# Minibinder design against a Stenotrophomonas immunity 42 family protein

The target was an immunity 42 family protein from Stenotrophomonas.

Target sequence: MEMTVFGDPNNFALIAASVRSWNEKPGAGNGIFHFVVDGRVFPRRARVSTLSADIGSLSPGNALVDLPENSEVSSLDADDAFRFLLNGMLPYILMDEDEIPEDFQTDYTFQASTNNLEDENCFAFAVRVGNQVRVLAAEIVPDPCAEGKCLVDVSEAWIDLRELAEIIDLAKEALKNLSI

Starting binder: MRAGELAELFLQLVKEEGFDDVFEFDESVKKLIKGKATEKDIEKIKKKIEKSDDLSDSLKQLFKMFIKMYKKDKES

Predicted structure:
Amino acid sequence: MEMTVFGDPNNFALIAASVRSWNEKPGAGNGIFHFVVDGRVFPRRARVSTLSADIGSLSPGNALVDLPENSEVSSLDADDAFRFLLNGMLPYILMDEDEIPEDFQTDYTFQASTNNLEDENCFAFAVRVGNQVRVLAAEIVPDPCAEGKCLVDVSEAWIDLRELAEIIDLAKEALKNLSI
Amino acid sequence: MRAGELAELFLQLVKEEGFDDVFEFDESVKKLIKGKATEKDIEKIKKKIEKSDDLSDSLKQLFKMFIKMYKKDKES
Repeated sequence: MEMTVFGDPNNFALIAASVRSWNEKPGAGNGIFHFVVDGRVFPRRARVSTLSADIGSLSPGNALVDLPENSEVSSLDADDAFRFLLNGMLPYILMDEDEIPEDFQTDYTFQASTNNLEDENCFAFAVRVGNQVRVLAAEIVPDPCAEGKCLVDVSEAWIDLRELAEIIDLAKEALKNLSI
Repeated sequence: MRAGELAELFLQLVKEEGFDDVFEFDESVKKLIKGKATEKDIEKIKKKIEKSDDLSDSLKQLFKMFIKMYKKDKES
């Protein structure tokens, strides 16, 4: 893999790179995988990713590819938008148990984050607005001062939908070239 | 500084590939992490990275992107 950053790390980018020492054979496909949103890296630390799994999950069913719309989110600031989308997918992270409807239905429609991110409590969502995509990401950290509560510092990027498609295409092309 | 997280990721990968002695104790690299590197410090680090036969192309590219972000932050 000759290229490690796909996109603009000051706005939206993917980091995908093999790590030589993590592979017994050239082309084994272990490496790092991160989202970069507004200069913030998710997850922050290097950890082993099976690159074919994480890059491969950027496919139909992922919000970065499906580009779903949501009018309820368009009027919300980044923090409220992220919390709204997270509560639709994983309500028990931020909501008290008695706040969760008994008939709750999990909604993965806007999920952008891959397993490598979510294993480190990093979540990302994508929502299309016209010709742009709103990407929202945060690491969920337990609040040391409020038992049972979490700290959420949301990063936001707006990216042209064609530029986003190119980033994903470049990352998938780089995966094909791992063993060369 | 926004560039700081990429710098920390870069240093972690340098350590994982076994080159931490070369970079971890470098004074210019320490300044870079703290957001205090001068243009002279950046050029020293660039030369060290370019001369390294052991660093992967992936690590060299990550560093190049970090430097772009660092310079943009300083211009703000």

All structures and changes in binding described here were computed, and none was tested by experiment.

## The binder's helix 1 and helix 4 faces

Round 1 applied Glu5Asp+Leu32Val+Ser58Gln to the starting binder, and the modelled interaction got stronger, so all three mutations were kept. Binder Asp5 still held target Arg40 and Val41, but its salt bridge moved from Arg40 to Arg44. Binder Ser58 had hydrogen bonded to target Thr4 through its backbone, whereas the longer Gln58 lay against target Met1, Thr4 and Ala17 and bonded to the Ser18 backbone. That reach may have helped, though no mutation was tested alone. Binder position 32 had no steady target contact.

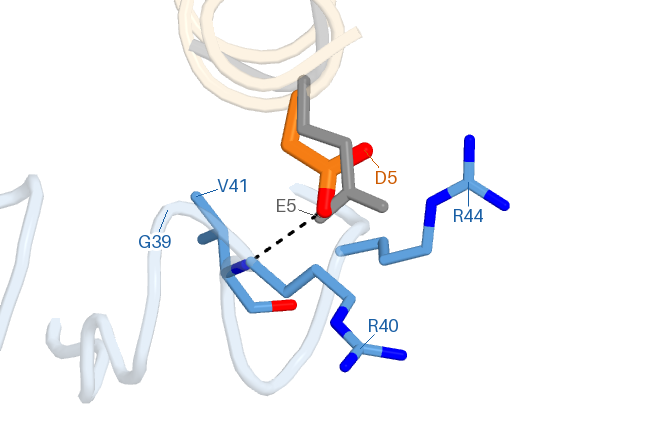
Glu5Asp near target Arg40, Val41 and Arg44, with the old side chain in gray, the new one in orange and target residues in blue. In every panel, a dashed line is a polar contact in that particular model; the discussion ignores those that don't recur across predictions.

In round 2, Arg2Lys+Met69Val strengthened the modelled interaction and was carried forward. Binder Lys2 gave up arginine's hydrogen bonds to target Asn10, kept the salt bridge to Asp38 and added packing against Gly39 and Arg40. The compact binder Val69 stayed on target Pro9 and exchanged Asn10 for Gly39. Binder Lys68 and Lys72 now reached target Asn10, suggesting that helix 4 had settled against this loop.

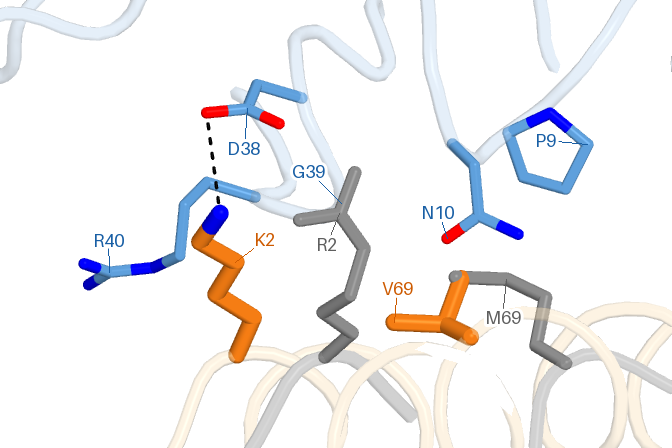
Arg2Lys and Met69Val beside target Pro9, Asn10, Asp38, Gly39 and Arg40.

## Around target His34 and Ala46

Round 3 tried Lys2Arg+Leu9Tyr, which weakened the modelled interaction and was dropped. Binder Leu9 had rested on target His34 and Ala46, and tyrosine added a hydrogen bond to His34 and contact with Arg45. Binder Arg2 again bonded to target Asn10. However, binder Asp5 lost its hold on target Arg40 and the Val41 backbone, so the larger ring may have displaced helix 1.

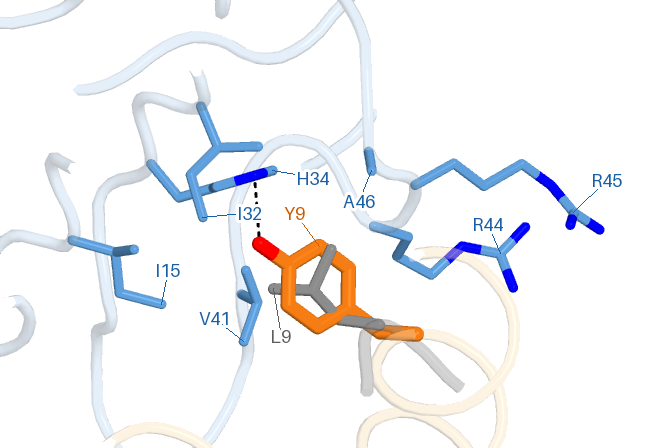
Leu9Tyr among target Ile32, His34, Arg45 and Ala46.

With Lys2Tyr+Leu9Ser in round 4, the modelled interaction became much weaker, and the pair was discarded. The binder could not be placed reliably, leaving no new contacts to interpret. Plausibly, it suffered from losing both the charge that paired with target Asp38 and the hydrophobic side chain that covered target His34 and Ala46.

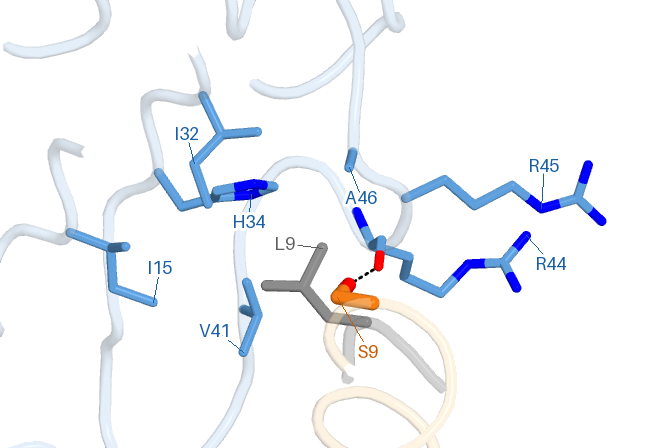
Leu9Ser with target Ile32, His34, Val41 and Ala46.

## The target's N-terminal region through Trp22

Round 5 introduced Phe19Gln+Met65Ala and gave a stronger modelled interaction, making this the best design so far. Binder Met65 had touched target Val5, Pro9 and Ile15, and alanine retained Val5 and Pro9. A small side chain that favors helices may let helix 4 sit more comfortably here. Binder position 19 made no lasting target contact in either form, but an indirect contribution could not be excluded.

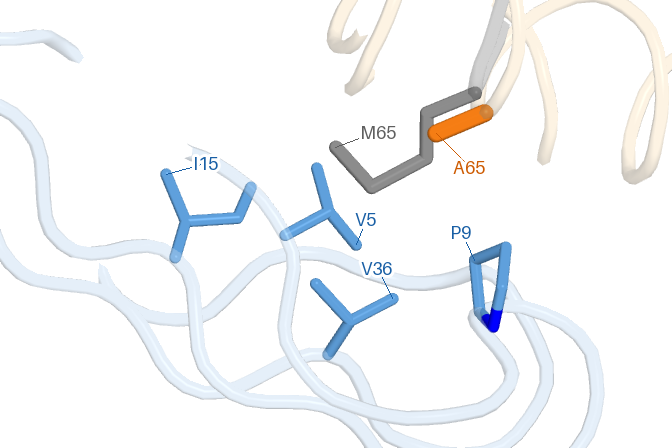
Met65Ala facing target Val5, Pro9, Ile15 and Val36.

Gln58Ile+Val69Gln, in round 6, made the modelled interaction much weaker and was not kept. Binder Ile58 added target Val19 to glutamine's contact with Ala17. Binder Gln69 traded valine's packing on target Pro9 for contact with Asn10 and hydrogen bonds to the Pro9 and Gly39 backbones. Binder Ala65 also left target Pro9, and helix 1 lost some packing. The new polar bonds may not have repaid the loss of nonpolar contact.

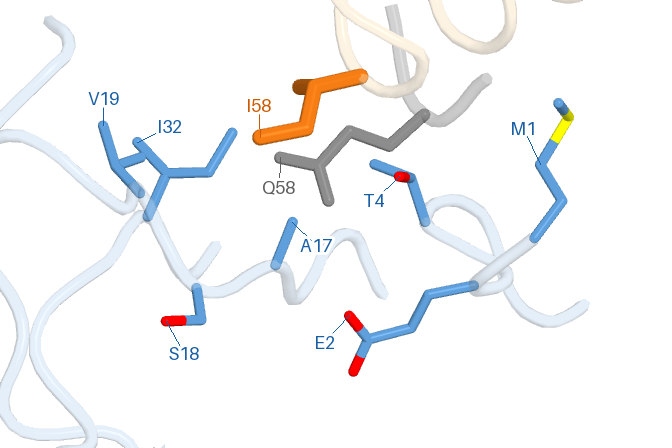
Gln58Ile near target Thr4, Ala17, Ser18 and Val19.

Round 7 tested Glu16Leu+Ile49Val; the modelled interaction grew stronger, and both mutations stayed. Binder Glu16 had hydrogen bonded to target Ser21 and Trp22. Leucine gave up those bonds, remained against Trp22 and reached Val19, a hydrophobic pair that probably suits it better than a charged side chain. Binder Gln12 also gained a bond to the target Arg44 backbone, while binder position 49 had no steady contact before or after.

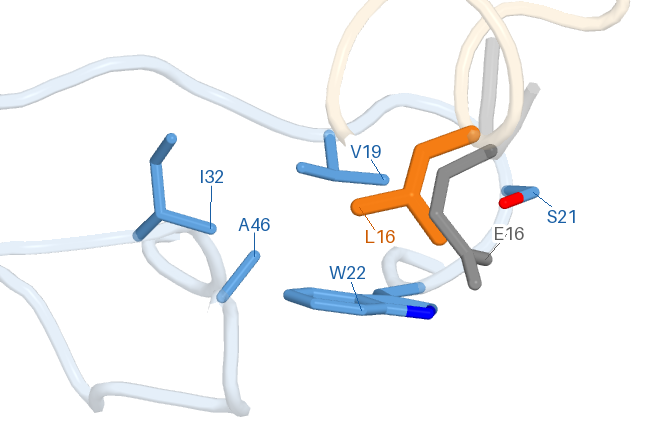
Glu16Leu beside target Val19, Ser21 and Trp22.

## Binder helix 4 and the target loops at Pro9 and Asp38

In round 8, Gln61Asn+Val69Lys left the modelled interaction far weaker than in the best design so far and was rejected. Shortening binder Gln61 removed its contact with target Thr4. Binder Lys69 formed a salt bridge with target Asp38 but no longer covered Pro9, and binder Lys2, Leu9 and Leu16 each lost some packing. The new charge pair apparently could not offset a poorer fit across both helices.

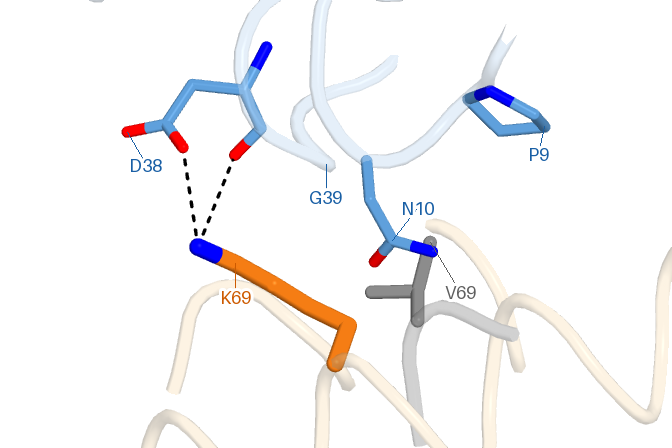
Val69Lys with target Pro9, Asn10, Asp38 and Gly39.

Round 9 paired Gln58Tyr+Val69Gln, and the modelled interaction weakened, so neither was adopted. Binder Tyr58 extended to target Val19 and Ile32 but lacked glutamine's bond to the Ser18 backbone. Binder Gln69 only grazed the surface that valine had covered, and binder Lys68 lost target Pro9 and Asn10. As in round 6, either position could have been responsible.

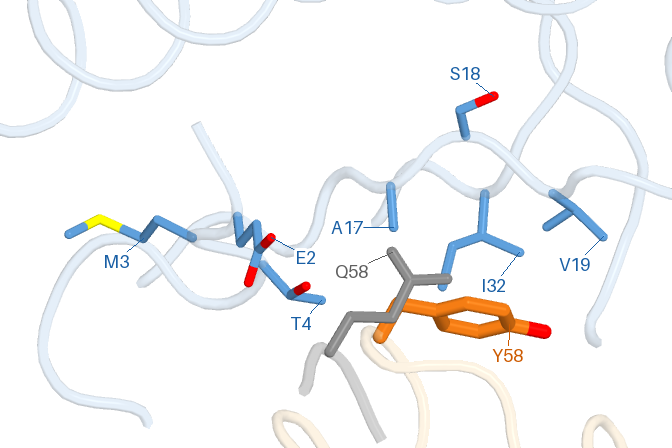
Gln58Tyr among target Thr4, Ala17, Ser18, Val19 and Ile32.

Lys2Arg+Gln61His, in round 10, left the modelled interaction about the same and was not carried forward. Binder Arg2 kept lysine's contacts and added hydrogen bonds to target Asn10 and the Asp38 backbone. Binder His61 merely brushed the region around target Thr4, where glutamine had packed. The effects may have cancelled, or both may have been small, which hinted that Tyr9 was the larger problem in round 3.

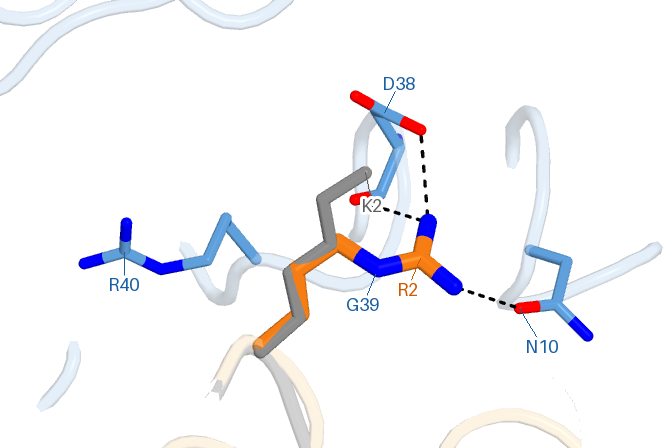
Lys2Arg next to target Asn10, Asp38, Gly39 and Arg40.

Round 11 combined Leu6Ile+Leu16Phe+Ala65Phe, which produced a weaker modelled interaction and was set aside. Binder Ile6 lost leucine's firm contact with target Val41. Binder Phe16 stayed on target Trp22 but exchanged Val19 for Ala46. Binder Phe65 spread beyond alanine's footprint to target Gly7, Ala13 and Ile15. The extra aromatic contact may have come at the expense of fit, as binder Gln12 also lost its bond to the target Arg44 backbone.

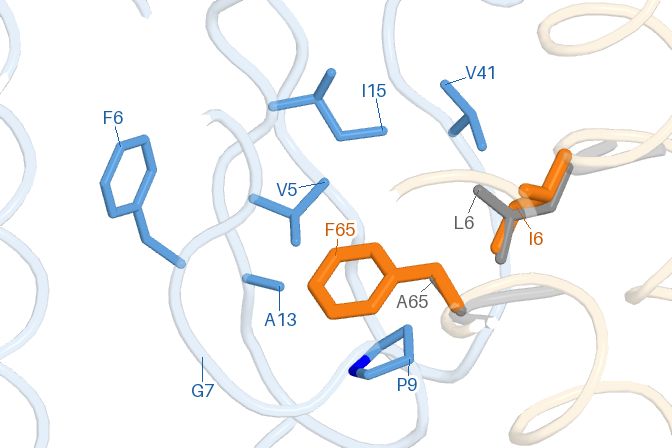
Ala65Phe and Leu6Ile with target Val5, Gly7, Pro9, Ala13, Ile15 and Val41.

## The edge near target Glu2

In round 12, Asp57Lys+Phe66Tyr made no clear difference to the modelled interaction, and the best design so far stood. Binder Asp57 had sat near the likewise negative target Glu2. Lysine removed that pairing but bonded to Glu2 through its own backbone, without a salt bridge. Binder position 66 had no steady target contact with either ring.

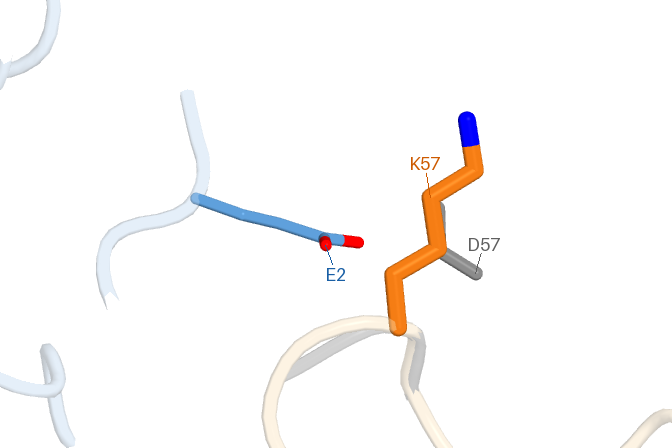
Asp57Lys beside target Glu2.

Round 13 tried Ile42Val+Asp57Lys, with the modelled interaction essentially unchanged, and neither mutation was retained. Binder position 42 stayed out of steady contact, and binder Lys57 only skimmed target Glu2. Together, these rounds suggested that the like charges cost little, perhaps because water screens them near the end of the target chain.

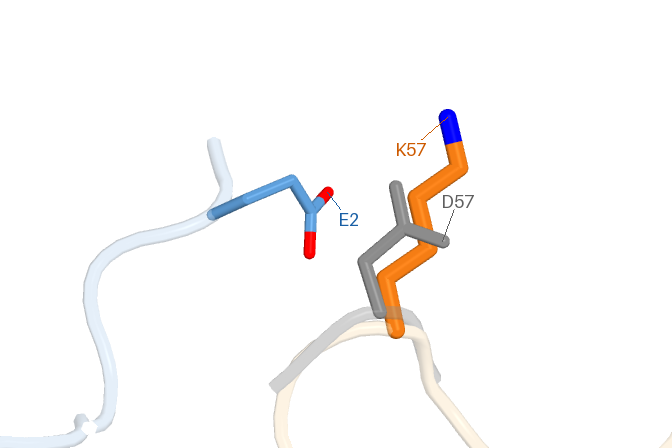
Asp57Lys and target Glu2.

After Leu13Met+Asp57Glu in round 14, the modelled interaction was about as strong as before, so the design was left alone. Binder Met13 kept leucine's contact with target Ile32 and added Val19. Binder Glu57 lay against target Met1, and binder Leu62 reached target Thr4 and Ile15. The contacts did not explain why this added packing brought no predicted benefit.

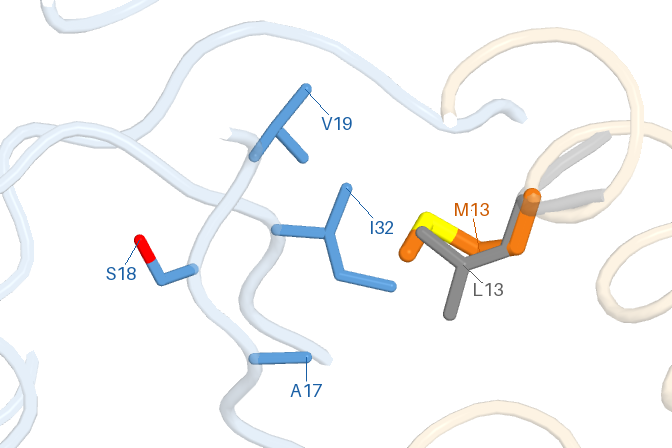
Leu13Met near target Ala17, Ser18, Val19 and Ile32.

## Binder helix 1 along target Val41 to Ala46

Round 15 introduced Leu6Tyr+Ser56Asn, which greatly weakened the modelled interaction and was dropped. Binder Leu6 had rested on target Val41, and tyrosine also reached Pro9, Ile15 and Val36. Meanwhile, binder Asp5, Gln12 and Leu16 lost contacts with target Arg40, Arg44 and Val19, respectively. Since binder position 56 made no steady contact, a likely reading is that the bulky ring wedged helix 1 out of position.

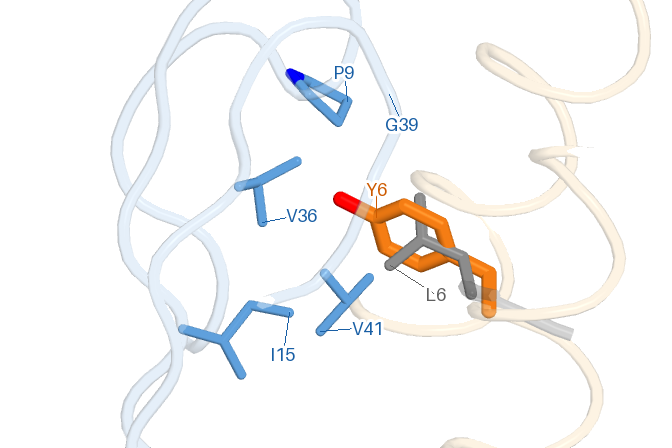
Leu6Tyr among target Pro9, Ile15, Val36 and Val41.

With Gln12Val+Ala65Pro in round 16, the modelled interaction got much weaker, and the pair was rejected. No dependable bound arrangement emerged. Valine cannot make the side-chain hydrogen bonds that binder Gln12 had formed with the backbone of target Arg44 and Ala46. Proline may also have distorted helix 4 where binder Ala65 had met target Val5 and Pro9.

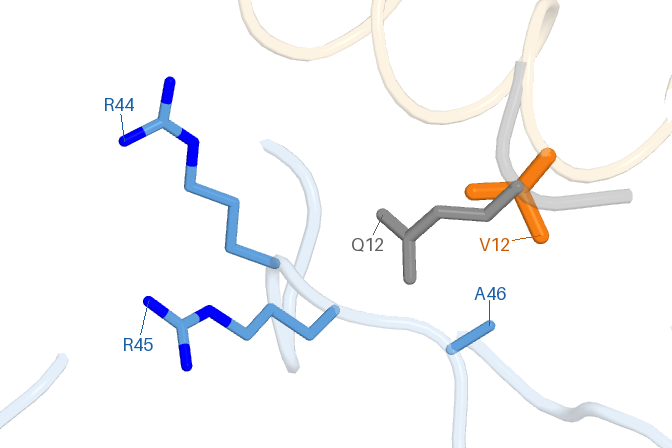
Gln12Val facing target Arg44, Arg45 and Ala46.

Round 17 tested Asp5Ser+Leu6Val, which held the modelled interaction roughly level and was not adopted. Binder Ser5 lost aspartate's packing on target Arg40 and Arg44, but kept the bond to the Val41 backbone and added one to the Gly39 backbone. Binder Val6, like leucine, touched target Val41. Preserving these contacts may explain why the smaller pair was tolerated.

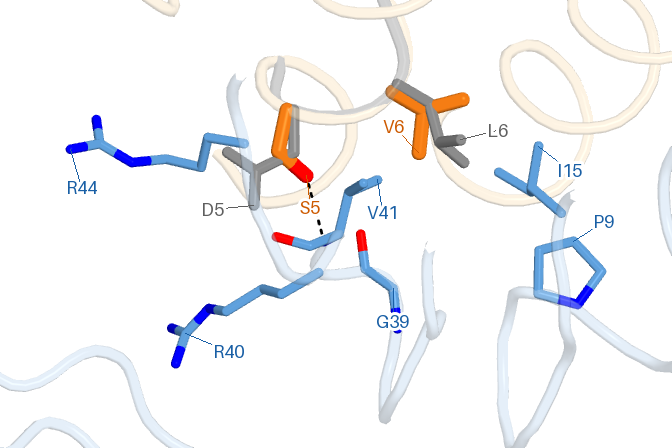
Asp5Ser and Leu6Val beside target Gly39, Arg40, Val41 and Arg44.

## The whole interface

The best design overall came from round 7, and its modelled interaction was much stronger than that of the starting binder, with a confidently predicted interface. It carried Arg2Lys+Glu5Asp+Glu16Leu+Phe19Gln+Leu32Val+Ile49Val+Ser58Gln+Met65Ala+Met69Val.

Final binder: MKAGDLAELFLQLVKLEGQDDVFEFDESVKKVIKGKATEKDIEKIKKKVEKSDDLSDQLKQLFKAFIKVYKKDKES

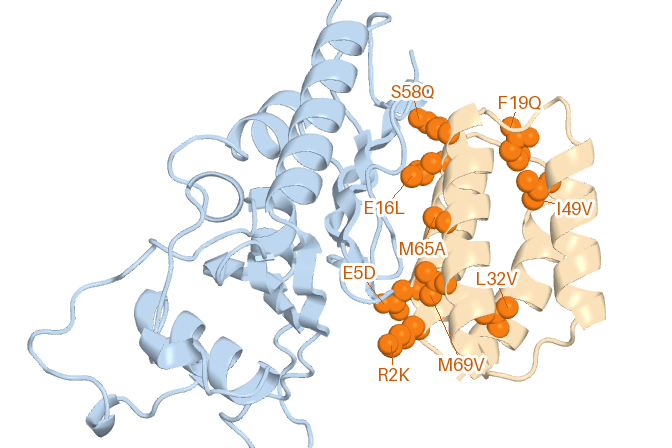
The final complex, with the target in pale blue, the binder in pale orange and side chains that differ from the start as orange spheres.

Because mutations always came in groups, preferences at single positions remain inferences. On binder helix 1, the predictions favor lysine or arginine at position 2 for target Asp38, and a short polar residue at 5 to bond with the target Val41 backbone. They favor leucine at 6 against target Val41, with valine tolerated alongside binder Ser5. Further along, they favor leucine at 9 for target His34 and Ala46, glutamine at 12 for the target Arg44 and Ala46 backbone, leucine or methionine at 13 for target Ile32, and leucine at 16 for target Val19 and Trp22.

On binder helix 4, the predictions favor glutamine at 58 and 61 around target Thr4, with Gln58 also reaching target Ala17 and Ser18. Alanine at 65 and valine at 69 provide compact, nonpolar cover for target Pro9, while the charge at 57 appears to matter little.

The predictions argue against aromatic residues at binder positions 2, 6, 9, 16, 58 and 65, serine at 9, valine at 12, asparagine at 61, proline at 65, and long polar or charged side chains at 69. Overall, they favor side chains that let both helices stay seated over those that add local contacts while loosening the rest of the interface.